# Antibody substitutions against a Pseudomonas DUF3203 family protein

Target sequence: MITLTDINRRQHFLAPNAIARVQEAGTSSQWHGVCAIVHTFDGQMLEVRERAADIARQVGMHREE

Starting antibody Fv, numbered sequentially along each chain: VH: EVQLLESGGGLVQPGGSLRLSCAASGITFDDDDFLYWVRQAPGKGLEWIGSIEDGDGDKTYYADSAKGRFTISRDNSKNTLYLQMNSLRAEDTAVYYCARLTIRGGEPDNLWGQGTLVTVSS VL: DIQMTQSPSSLSASVGDRVTITCQASESISSDNLAWYQQKPGKAPKLLIYRASTLQSGVPSRFSGSGSGTDFTLTISSLQPEDFATYYCQQSTSRDDPSYTFGGGTKVEIK

Here is the predicted structure of the unmutated complex.
Amino acid sequence: MITLTDINRRQHFLAPNAIARVQEAGTSSQWHGVCAIVHTFDGQMLEVRERAADIARQVGMHREE
Amino acid sequence: EVQLLESGGGLVQPGGSLRLSCAASGITFDDDDFLYWVRQAPGKGLEWIGSIEDGDGDKTYYADSAKGRFTISRDNSKNTLYLQMNSLRAEDTAVYYCARLTIRGGEPDNLWGQGTLVTVSS
Amino acid sequence: DIQMTQSPSSLSASVGDRVTITCQASESISSDNLAWYQQKPGKAPKLLIYRASTLQSGVPSRFSGSGSGTDFTLTISSLQPEDFATYYCQQSTSRDDPSYTFGGGTKVEIK
């Protein structure tokens, strides 16, 4: 499970294989604390505080396991 | 080199109008750039005036002191940010800075111009 | 609107001194939304710290930021000649209707 934190500081636990795309948030969003947008294969979007590169690395680490 | 250069400042009477320009060189304004204006009255602190955030200029925001009187716009073909100031008052006298923020990979790049002086006086 | 109160408004210090500047918000804010700027006379401000405690690239490690809720602190561990300047905190409000409020500034002068 990958733990992600939304803008309200609530935790979300996602299976790595559920993540379709990790998008870096825009500059204004990042200035306000939203660093990435996570898109799931079932069509959900989650705005998160974690950096897109860090999330992508976690997804890659789980695939190697 | 990379810089922002403000122009269009000067002396204007109360009730008058003035348009400030902020031209970028060494960089090109990106649609994702967070562009904004900050003013500083002589001997005083910094005051954010307004911003144009995320995209083609449809998302503008203003401080209460500027709402209804000032308009921010950008022209990407001229690589320029604008501040249209109307109904000017003595308390609008300040050095006006333009600034750009870009965050890529979580790292901010914050660039400021050197400012242009606006004096509102009879 | 959120008001930011800085203290002191000015201070005198010697090279090598430890300097502490505080910023108090009128209501609790996220640490993500607090930044510090340095401004030297006749110059534009320069971003020092964002997200309350993260140093901007190229900023010396003698600068540090801390705090949460309503109380935030900028510390210079050993003051250098180039650090004599005015320092401003800034908060950012909600993304939906943002405003970006600066503190009144703290002038750090040569003793």
């Amino acid at each position: 499970m990958i733990t992600l934190t939304d803008i309200n500081r609530r935790q979300h636990f996602l299976a790595p294989n559920a993540i379709a795309r990790v998008q870096e948030a825009g500059t204004s969003s990042q200035w306000h604390g939203v660093c990435a947008i996570v898109h799931t294969f079932d069509g959900q979007m989650l705005e998160v505080r974690e950096r897109a590169a860090d999330i992508a690395r976690q997804v890659g680490m789980h695939r190697e396991e | 080199e990379v810089q922002l250069l403000e122009s269009g400042g000067g002396l204007v009477q109360p009730g008058g109008s003035l348009r400030l320009s902020c031209a970028a060189s060494g960089i090109t304004f990106d649609d994702d750039d967070f562009l904004y204006w900050v003013r500083q009255a002589p001997g005083k602190g910094l005051e954010w005036i307004g911003s144009i955030e995320d995209g083609d200029g449809d998302k503008t925001y203003y401080a209460d002191s500027a709402k209804g009187r000032f308009t921010i716009s950008r022209d990407n073909s001229k690589n320029t940010l604008y501040l249209q100031m109307n109904s000017l008052r003595a308390e609008d006298t300040a050095v006006y800075y333009c600034a750009r923020l870009t965050i890529r990979g979580g790292e901010p790049d914050n660039l400021w111009g050197q400012g242009t002086l606006v004096t509102v006086s009879s | 609107d959120i008001q930011m109160t800085q203290s002191p408004s000015s201070l005198s210090a010697s090279v090598g001194d430890r300097v502490t500047i505080t910023c108090q918000a009128s209501e609790s804010i996220s640490s993500d939304n607090l930044a510090w700027y340095q401004q030297k006379p006749g110059k534009a401000p320069k971003l020092l710290i964002y997200r309350a405690s993260t140093l901007q690239s190229g900023v010396p490690s003698r600068f540090s930021g801390s705090g949460s809720g309503t109380d935030f602190t900028l510390t210079i561990s050993s003051l250098q000649p180039e650090d004599f300047a005015t320092y401003y905190c800034q908060q950012s409000t909600s993304r939906d209707d943002p405003s970006y409020t600066f503190g009144g500034g703290t002038k750090v002068e040569i003793k």

All structures here are models, and every verdict on binding is a computed prediction rather than a measurement.

## Heavy Ile103→Thr

In the starting design, our baseline, heavy Ile103 of CDR-H3 rests against target Thr27, Gln30 and Trp31, and its backbone hydrogen-bonds to Thr27 and Gln30. Threonine is computed to be strongly unfavorable. It adds hydrogen bonds but loses the Trp31 contact and the backbone bond to Gln30. A small polar side chain probably fits this ring-lined spot less well.

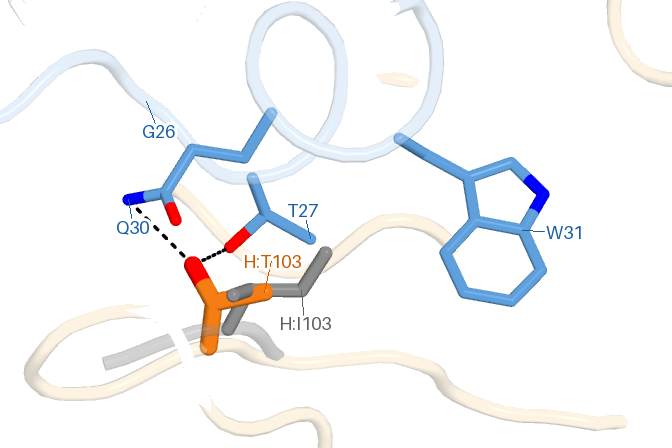
Heavy Ile103→Thr near target Thr27, Gln30 and Trp31, with the old side chain gray, the new one orange and target residues blue. Throughout, dashed lines are the polar contacts of just the one model drawn; the text counts only contacts that most of the models share.

## Heavy Phe34→Trp and heavy Gly55→Glu

Heavy Phe34 in CDR-H1 touches target Ser28 and Trp31, while heavy Gly55 in CDR-H2 has no consistent partner. The candidate comes out far behind in the prediction and cannot be placed reliably on the target. Either the larger ring or the added charge could be responsible.

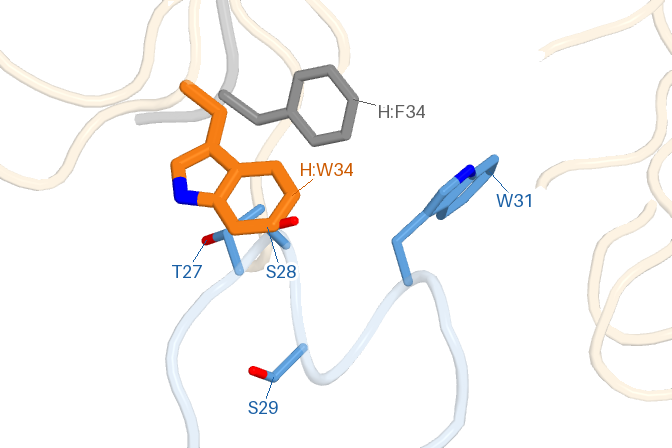
Heavy Phe34→Trp, laid onto the baseline pose, near target Ser28 and Trp31.

## Heavy Asp32→Tyr

Heavy Asp32 in CDR-H1 lies against target Gly26 and Thr27, hydrogen-bonding to the threonine's side chain and backbone. Tyrosine is computed to be very unfavorable, leaving no dependable binding geometry. Aspartate often caps the start of a helix, where Thr27 sits, and a bulky ring probably cannot take over that role.

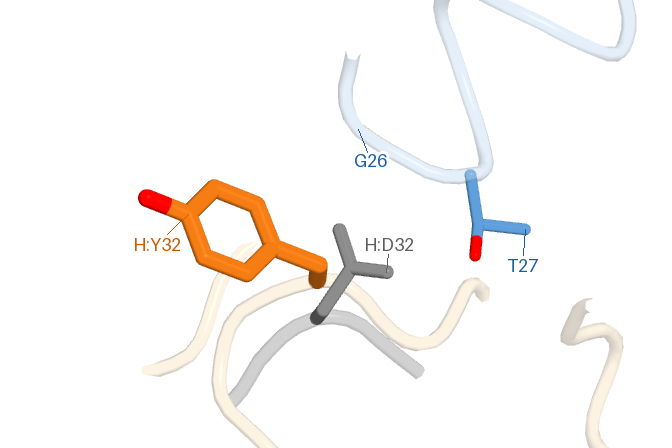
Heavy Asp32→Tyr, laid onto the baseline pose, beside target Gly26 and Thr27.

## Heavy Ile103→Val and heavy Gly106→Tyr

Heavy Ile103 contacts target Thr27, Gln30 and Trp31, whereas heavy Gly106 only grazes target Glu24, Gln30 and Arg51. This pair comes out behind in the prediction. The tyrosine gains contact with Glu24 and Arg51 and hydrogen bonds to Arg51 and target Ala53. Valine, like threonine, loses Trp31 and the backbone bond to Gln30, which may outweigh those gains.

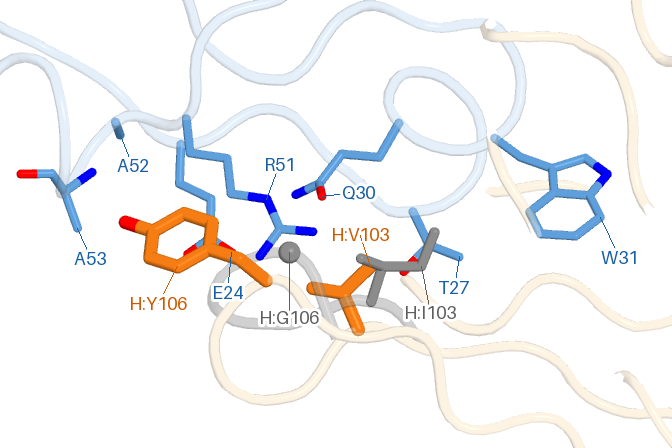
Heavy Ile103→Val and Gly106→Tyr with target Glu24, Thr27, Gln30, Trp31, Arg51 and Ala53.

## Heavy Asp32→Phe

Phenylalanine replaces the heavy-chain aspartate that hydrogen-bonds to target Thr27. The prediction puts it far behind, with no trustworthy pose. Both aromatic substitutions here fare badly, suggesting a need for a compact hydrogen-bond acceptor.

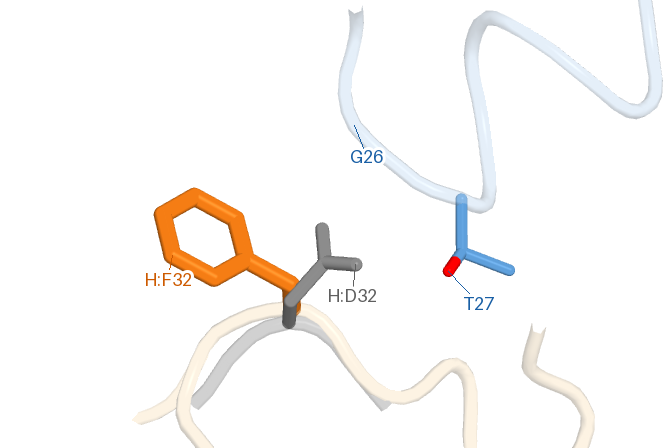
Heavy Asp32→Phe, laid onto the baseline pose, beside target Gly26 and Thr27.

## Heavy Leu101→Glu and heavy Gly106→Tyr

Heavy Leu101 in CDR-H3 leans on target Thr27 and Trp31, and heavy Gly106 again contributes little contact. Together the substitutions are computed to be strongly unfavorable, and the placement becomes uncertain. Heavy Tyr106 allowed a pose earlier, so suspicion falls on burying glutamate beside Trp31, though that change is not tested alone.

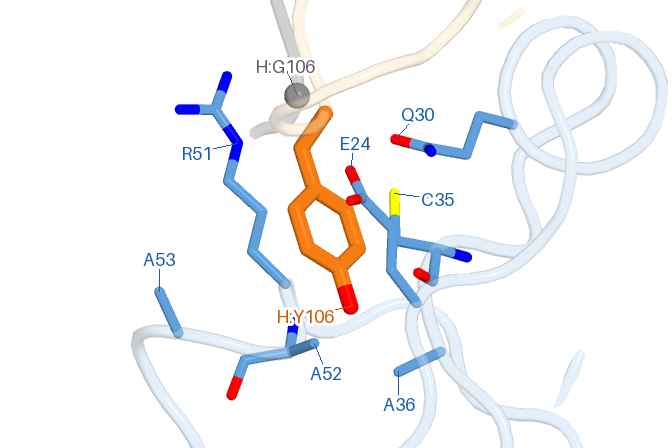
Heavy Gly106→Tyr, laid onto the baseline pose, near target Glu24, Gln30 and Arg51.

## Light Ser92→Glu

Light Ser92 in CDR-L3 hydrogen-bonds to target Trp31. With glutamate, the candidate falls far behind in the prediction and has no convincing docked arrangement. A plausible cause is the cost of stripping water from a carboxylate beside the tryptophan.

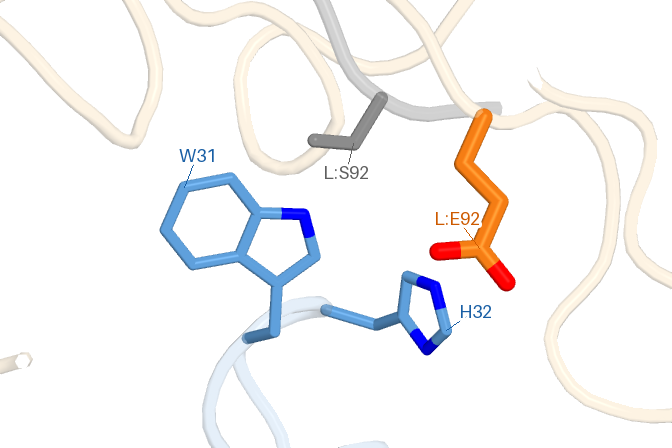
Light Ser92→Glu beside target Trp31 and His32.

## Light Tyr100→Phe

Light Tyr100 in CDR-L3 meets target Trp31 and His32 and hydrogen-bonds to the histidine. Removing its hydroxyl is computed to be highly unfavorable. Phenylalanine still touches Trp31 but loses His32 entirely, so the hydroxyl probably secures that part of the interface.

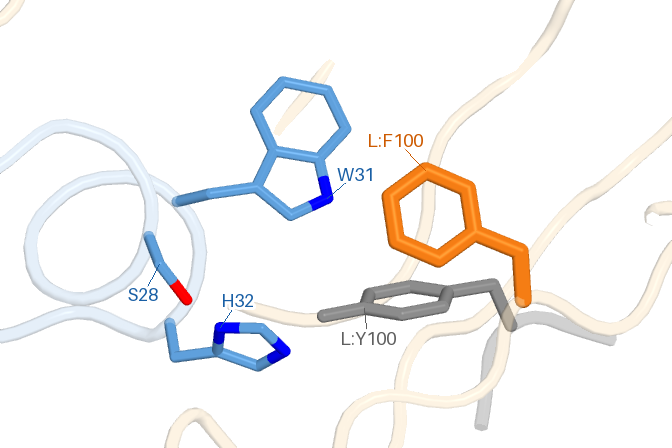
Light Tyr100→Phe near target Ser28, Trp31 and His32.

## Heavy Leu101→Tyr

Heavy Leu101 supplies a nonpolar surface for target Thr27 and Trp31. Tyrosine comes out far behind in the prediction, without a reliable pose. Taken with the glutamate candidate, this suggests a snug space suited to a medium-sized aliphatic side chain.

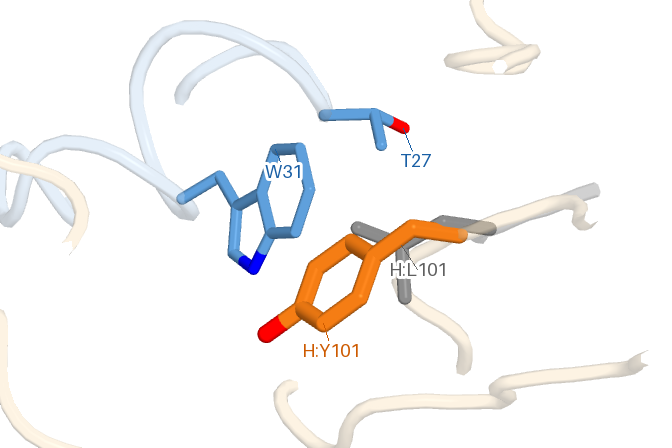
Heavy Leu101→Tyr beside target Thr27 and Trp31.

## Light Thr93→His

Light Thr93 in CDR-L3 hydrogen-bonds through its backbone to target His32. Histidine is computed to be favorable, and this candidate becomes the baseline. The new residue hardly reaches His32, and light Ser30 loses its hydrogen bond to target Arg9. The contacts do not explain the gain.

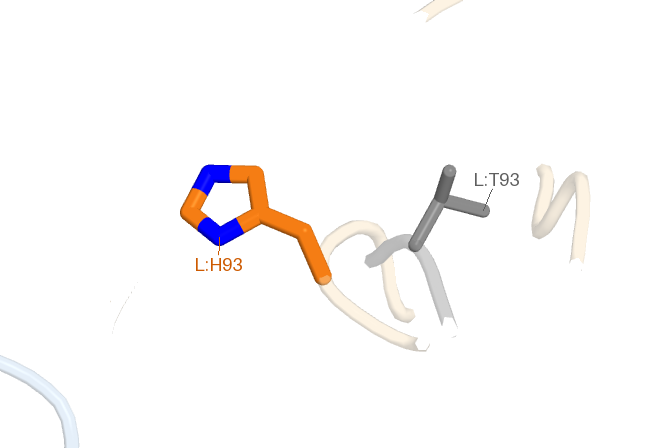
Light Thr93→His, with no target residue close enough to be drawn.

## Heavy Phe34→Asn and light Tyr50→Ser

Heavy Phe34 now contacts target Thr27, Ser28 and Trp31, and light Tyr50, a framework residue, also flanks Trp31. The prediction leaves this candidate far behind, with its position unresolved. Losing both rings likely dismantles the tryptophan's pocket, but their separate shares are unknown.

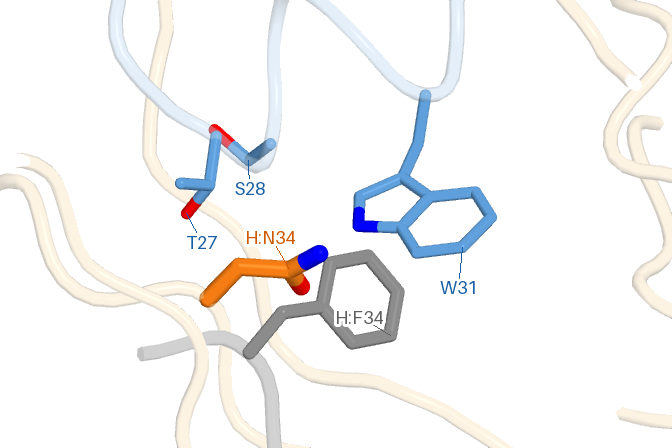
Heavy Phe34→Asn near target Thr27, Ser28 and Trp31.

## Heavy Phe34→Gly and light Arg95→Lys

Heavy Phe34 borders target Trp31, while light Arg95 in CDR-L3 lies against target His32 and forms a salt bridge with target Glu47. The combination is computed to be very unfavorable, and no credible pose emerges. Glycine may leave a cavity, and lysine keeps the charge but lacks arginine's flat guanidinium group. Either could matter.

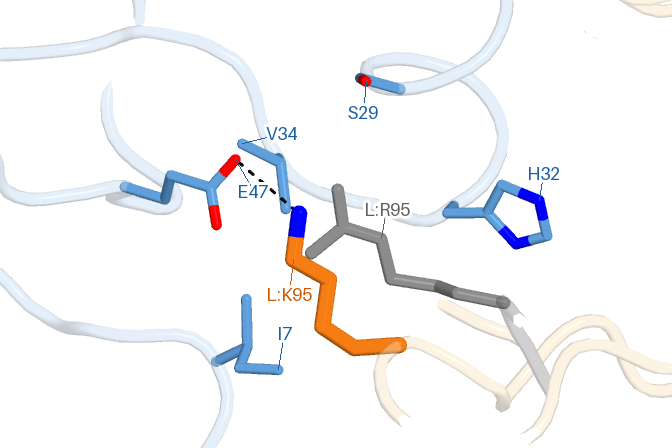
Light Arg95→Lys near target Ser29, His32 and Glu47.

## Heavy Glu53→Tyr and heavy Arg104→Asn

Heavy Glu53 in CDR-H2 hydrogen-bonds to target Ser28, and heavy Arg104 in CDR-H3 brushes target Glu24 and Thr27. This candidate comes out far behind in the prediction. Tyrosine touches Ser28 without the hydrogen bond, asparagine only skims Glu24, and heavy Phe34 loses Trp31. These losses may explain the drop, which cannot be assigned to one substitution.

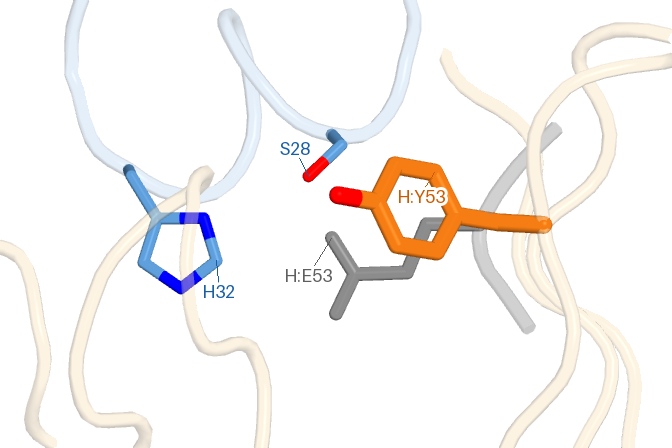
Heavy Glu53→Tyr near target Ser28 and His32.

## Heavy Gly105→Gln and light Ser30→Val

Heavy Gly105 in CDR-H3 makes a backbone hydrogen bond to target Glu24, and light Ser30 in CDR-L1 has only faint contact with target Arg9. The pair comes out ahead in the prediction and joins light His93 in the baseline.

Glutamine keeps the backbone bond, rests against target Glu24 and Ala53, and adds hydrogen bonds to Glu24 and the backbones of target Ala52 and Ala53. Valine meets target Ile7, a natural nonpolar partner. Nearby, light Ser31 gains contact with Ile7 and hydrogen bonds to target Arg49, while light Asp32 loses its salt bridge to Arg49. Either substitution could be helping.

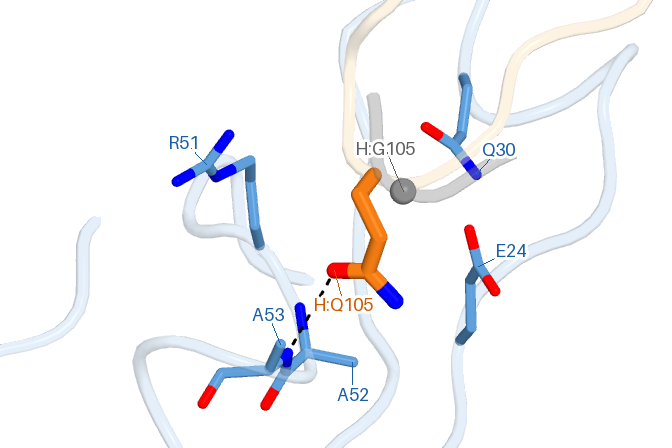
Heavy Gly105→Gln near target Glu24, Ala52 and Ala53.

## Heavy Gln105→Gly

Heavy Gln105, which links target Glu24 to Ala52 and Ala53, reverts to glycine while light Val30 stays. The reversal is computed to be unfavorable. At this position only the backbone bond to Glu24 survives. This isolates a contribution from glutamine, probably because its amide can both donate and accept hydrogen bonds across the gap.

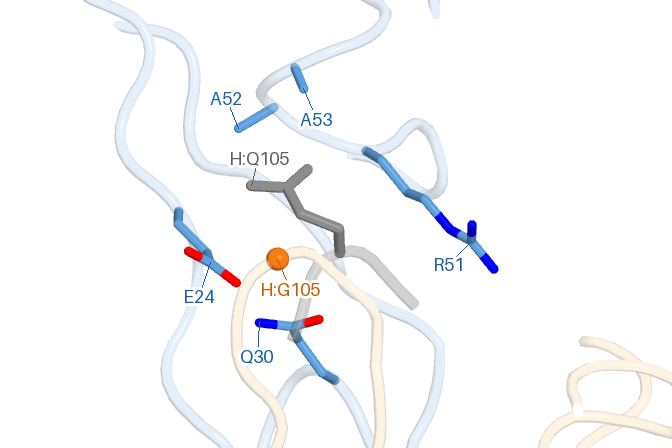
Heavy Gln105→Gly near target Glu24, Ala52 and Ala53.

## Heavy Ile103→Trp

Heavy Ile103 still sits against target Thr27, Gln30 and Trp31. Tryptophan comes out behind in the prediction. It keeps those contacts, but light Tyr50 loses Trp31, and heavy Gln105 trades its bond to target Ala52 for one to target Arg51. The large ring may displace its neighbors, so reaching Trp31 is apparently not enough.

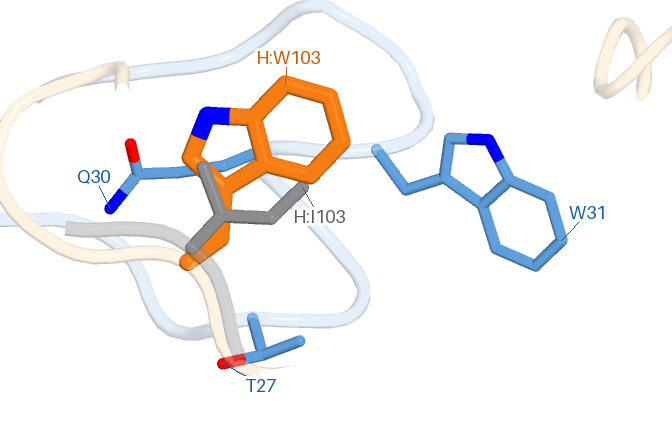
Heavy Ile103→Trp with target Thr27, Gln30 and Trp31.

## Light Ser92→Gln

Light Ser92 now touches target Trp31, hydrogen-bonds to its backbone, and uses its own backbone to bond with target His32. Glutamine is computed to be roughly neutral, so the baseline keeps serine. The bond to Trp31 disappears, the other contacts persist, and light Leu47 gains contact with Trp31. Glutamate's earlier penalty therefore probably reflects charge more than size, although the baselines differ.

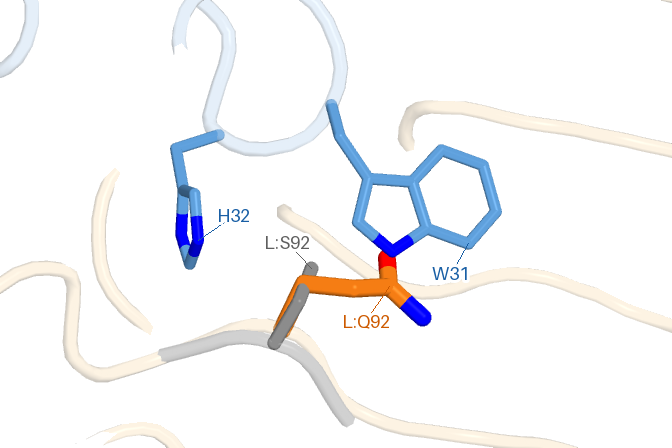
Light Ser92→Gln beside target Trp31 and His32.

## The resulting design and what the target wants

The best design carries heavy Gly105→Gln, light Ser30→Val and light Thr93→His. It comes out far ahead of the start in the prediction, with a confidently modelled interface.

Final sequence: VH: EVQLLESGGGLVQPGGSLRLSCAASGITFDDDDFLYWVRQAPGKGLEWIGSIEDGDGDKTYYADSAKGRFTISRDNSKNTLYLQMNSLRAEDTAVYYCARLTIRQGEPDNLWGQGTLVTVSS VL: DIQMTQSPSSLSASVGDRVTITCQASESIVSDNLAWYQQKPGKAPKLLIYRASTLQSGVPSRFSGSGSGTDFTLTISSLQPEDFATYYCQQSHSRDDPSYTFGGGTKVEIK

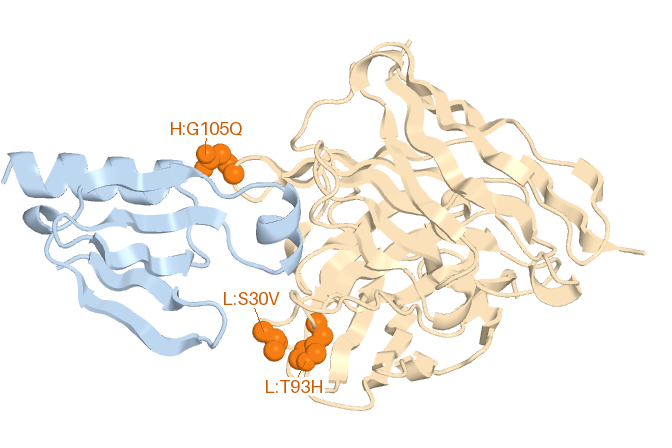
The whole final complex, with the target pale blue, the antibody pale orange and the substituted side chains as orange spheres.

The predictions favor a close, uncharged pocket around target Trp31, part of the helical stretch from Thr27 to His32. Heavy Leu101 and Ile103 supply aliphatic surfaces, and heavy Phe34 and light Tyr50 supply rings, though those rings are only changed alongside other residues. Light position 92 accepts neutral serine or glutamine.

Around that pocket, the predictions favor precisely placed polar groups: heavy Asp32 at target Thr27, the light Tyr100 hydroxyl at target His32, and heavy Gln105 between target Glu24 and the Ala52–Ala53 backbone. With less direct evidence, they support keeping heavy Glu53 at target Ser28, light Arg95 at target Glu47 and light Val30 at target Ile7. Light His93 is favored for reasons that remain unclear.

They argue against aromatic rings at heavy 32, 101 and 103, smaller side chains at heavy 103, removal of the light Tyr100 hydroxyl, and negative charge beside target Trp31.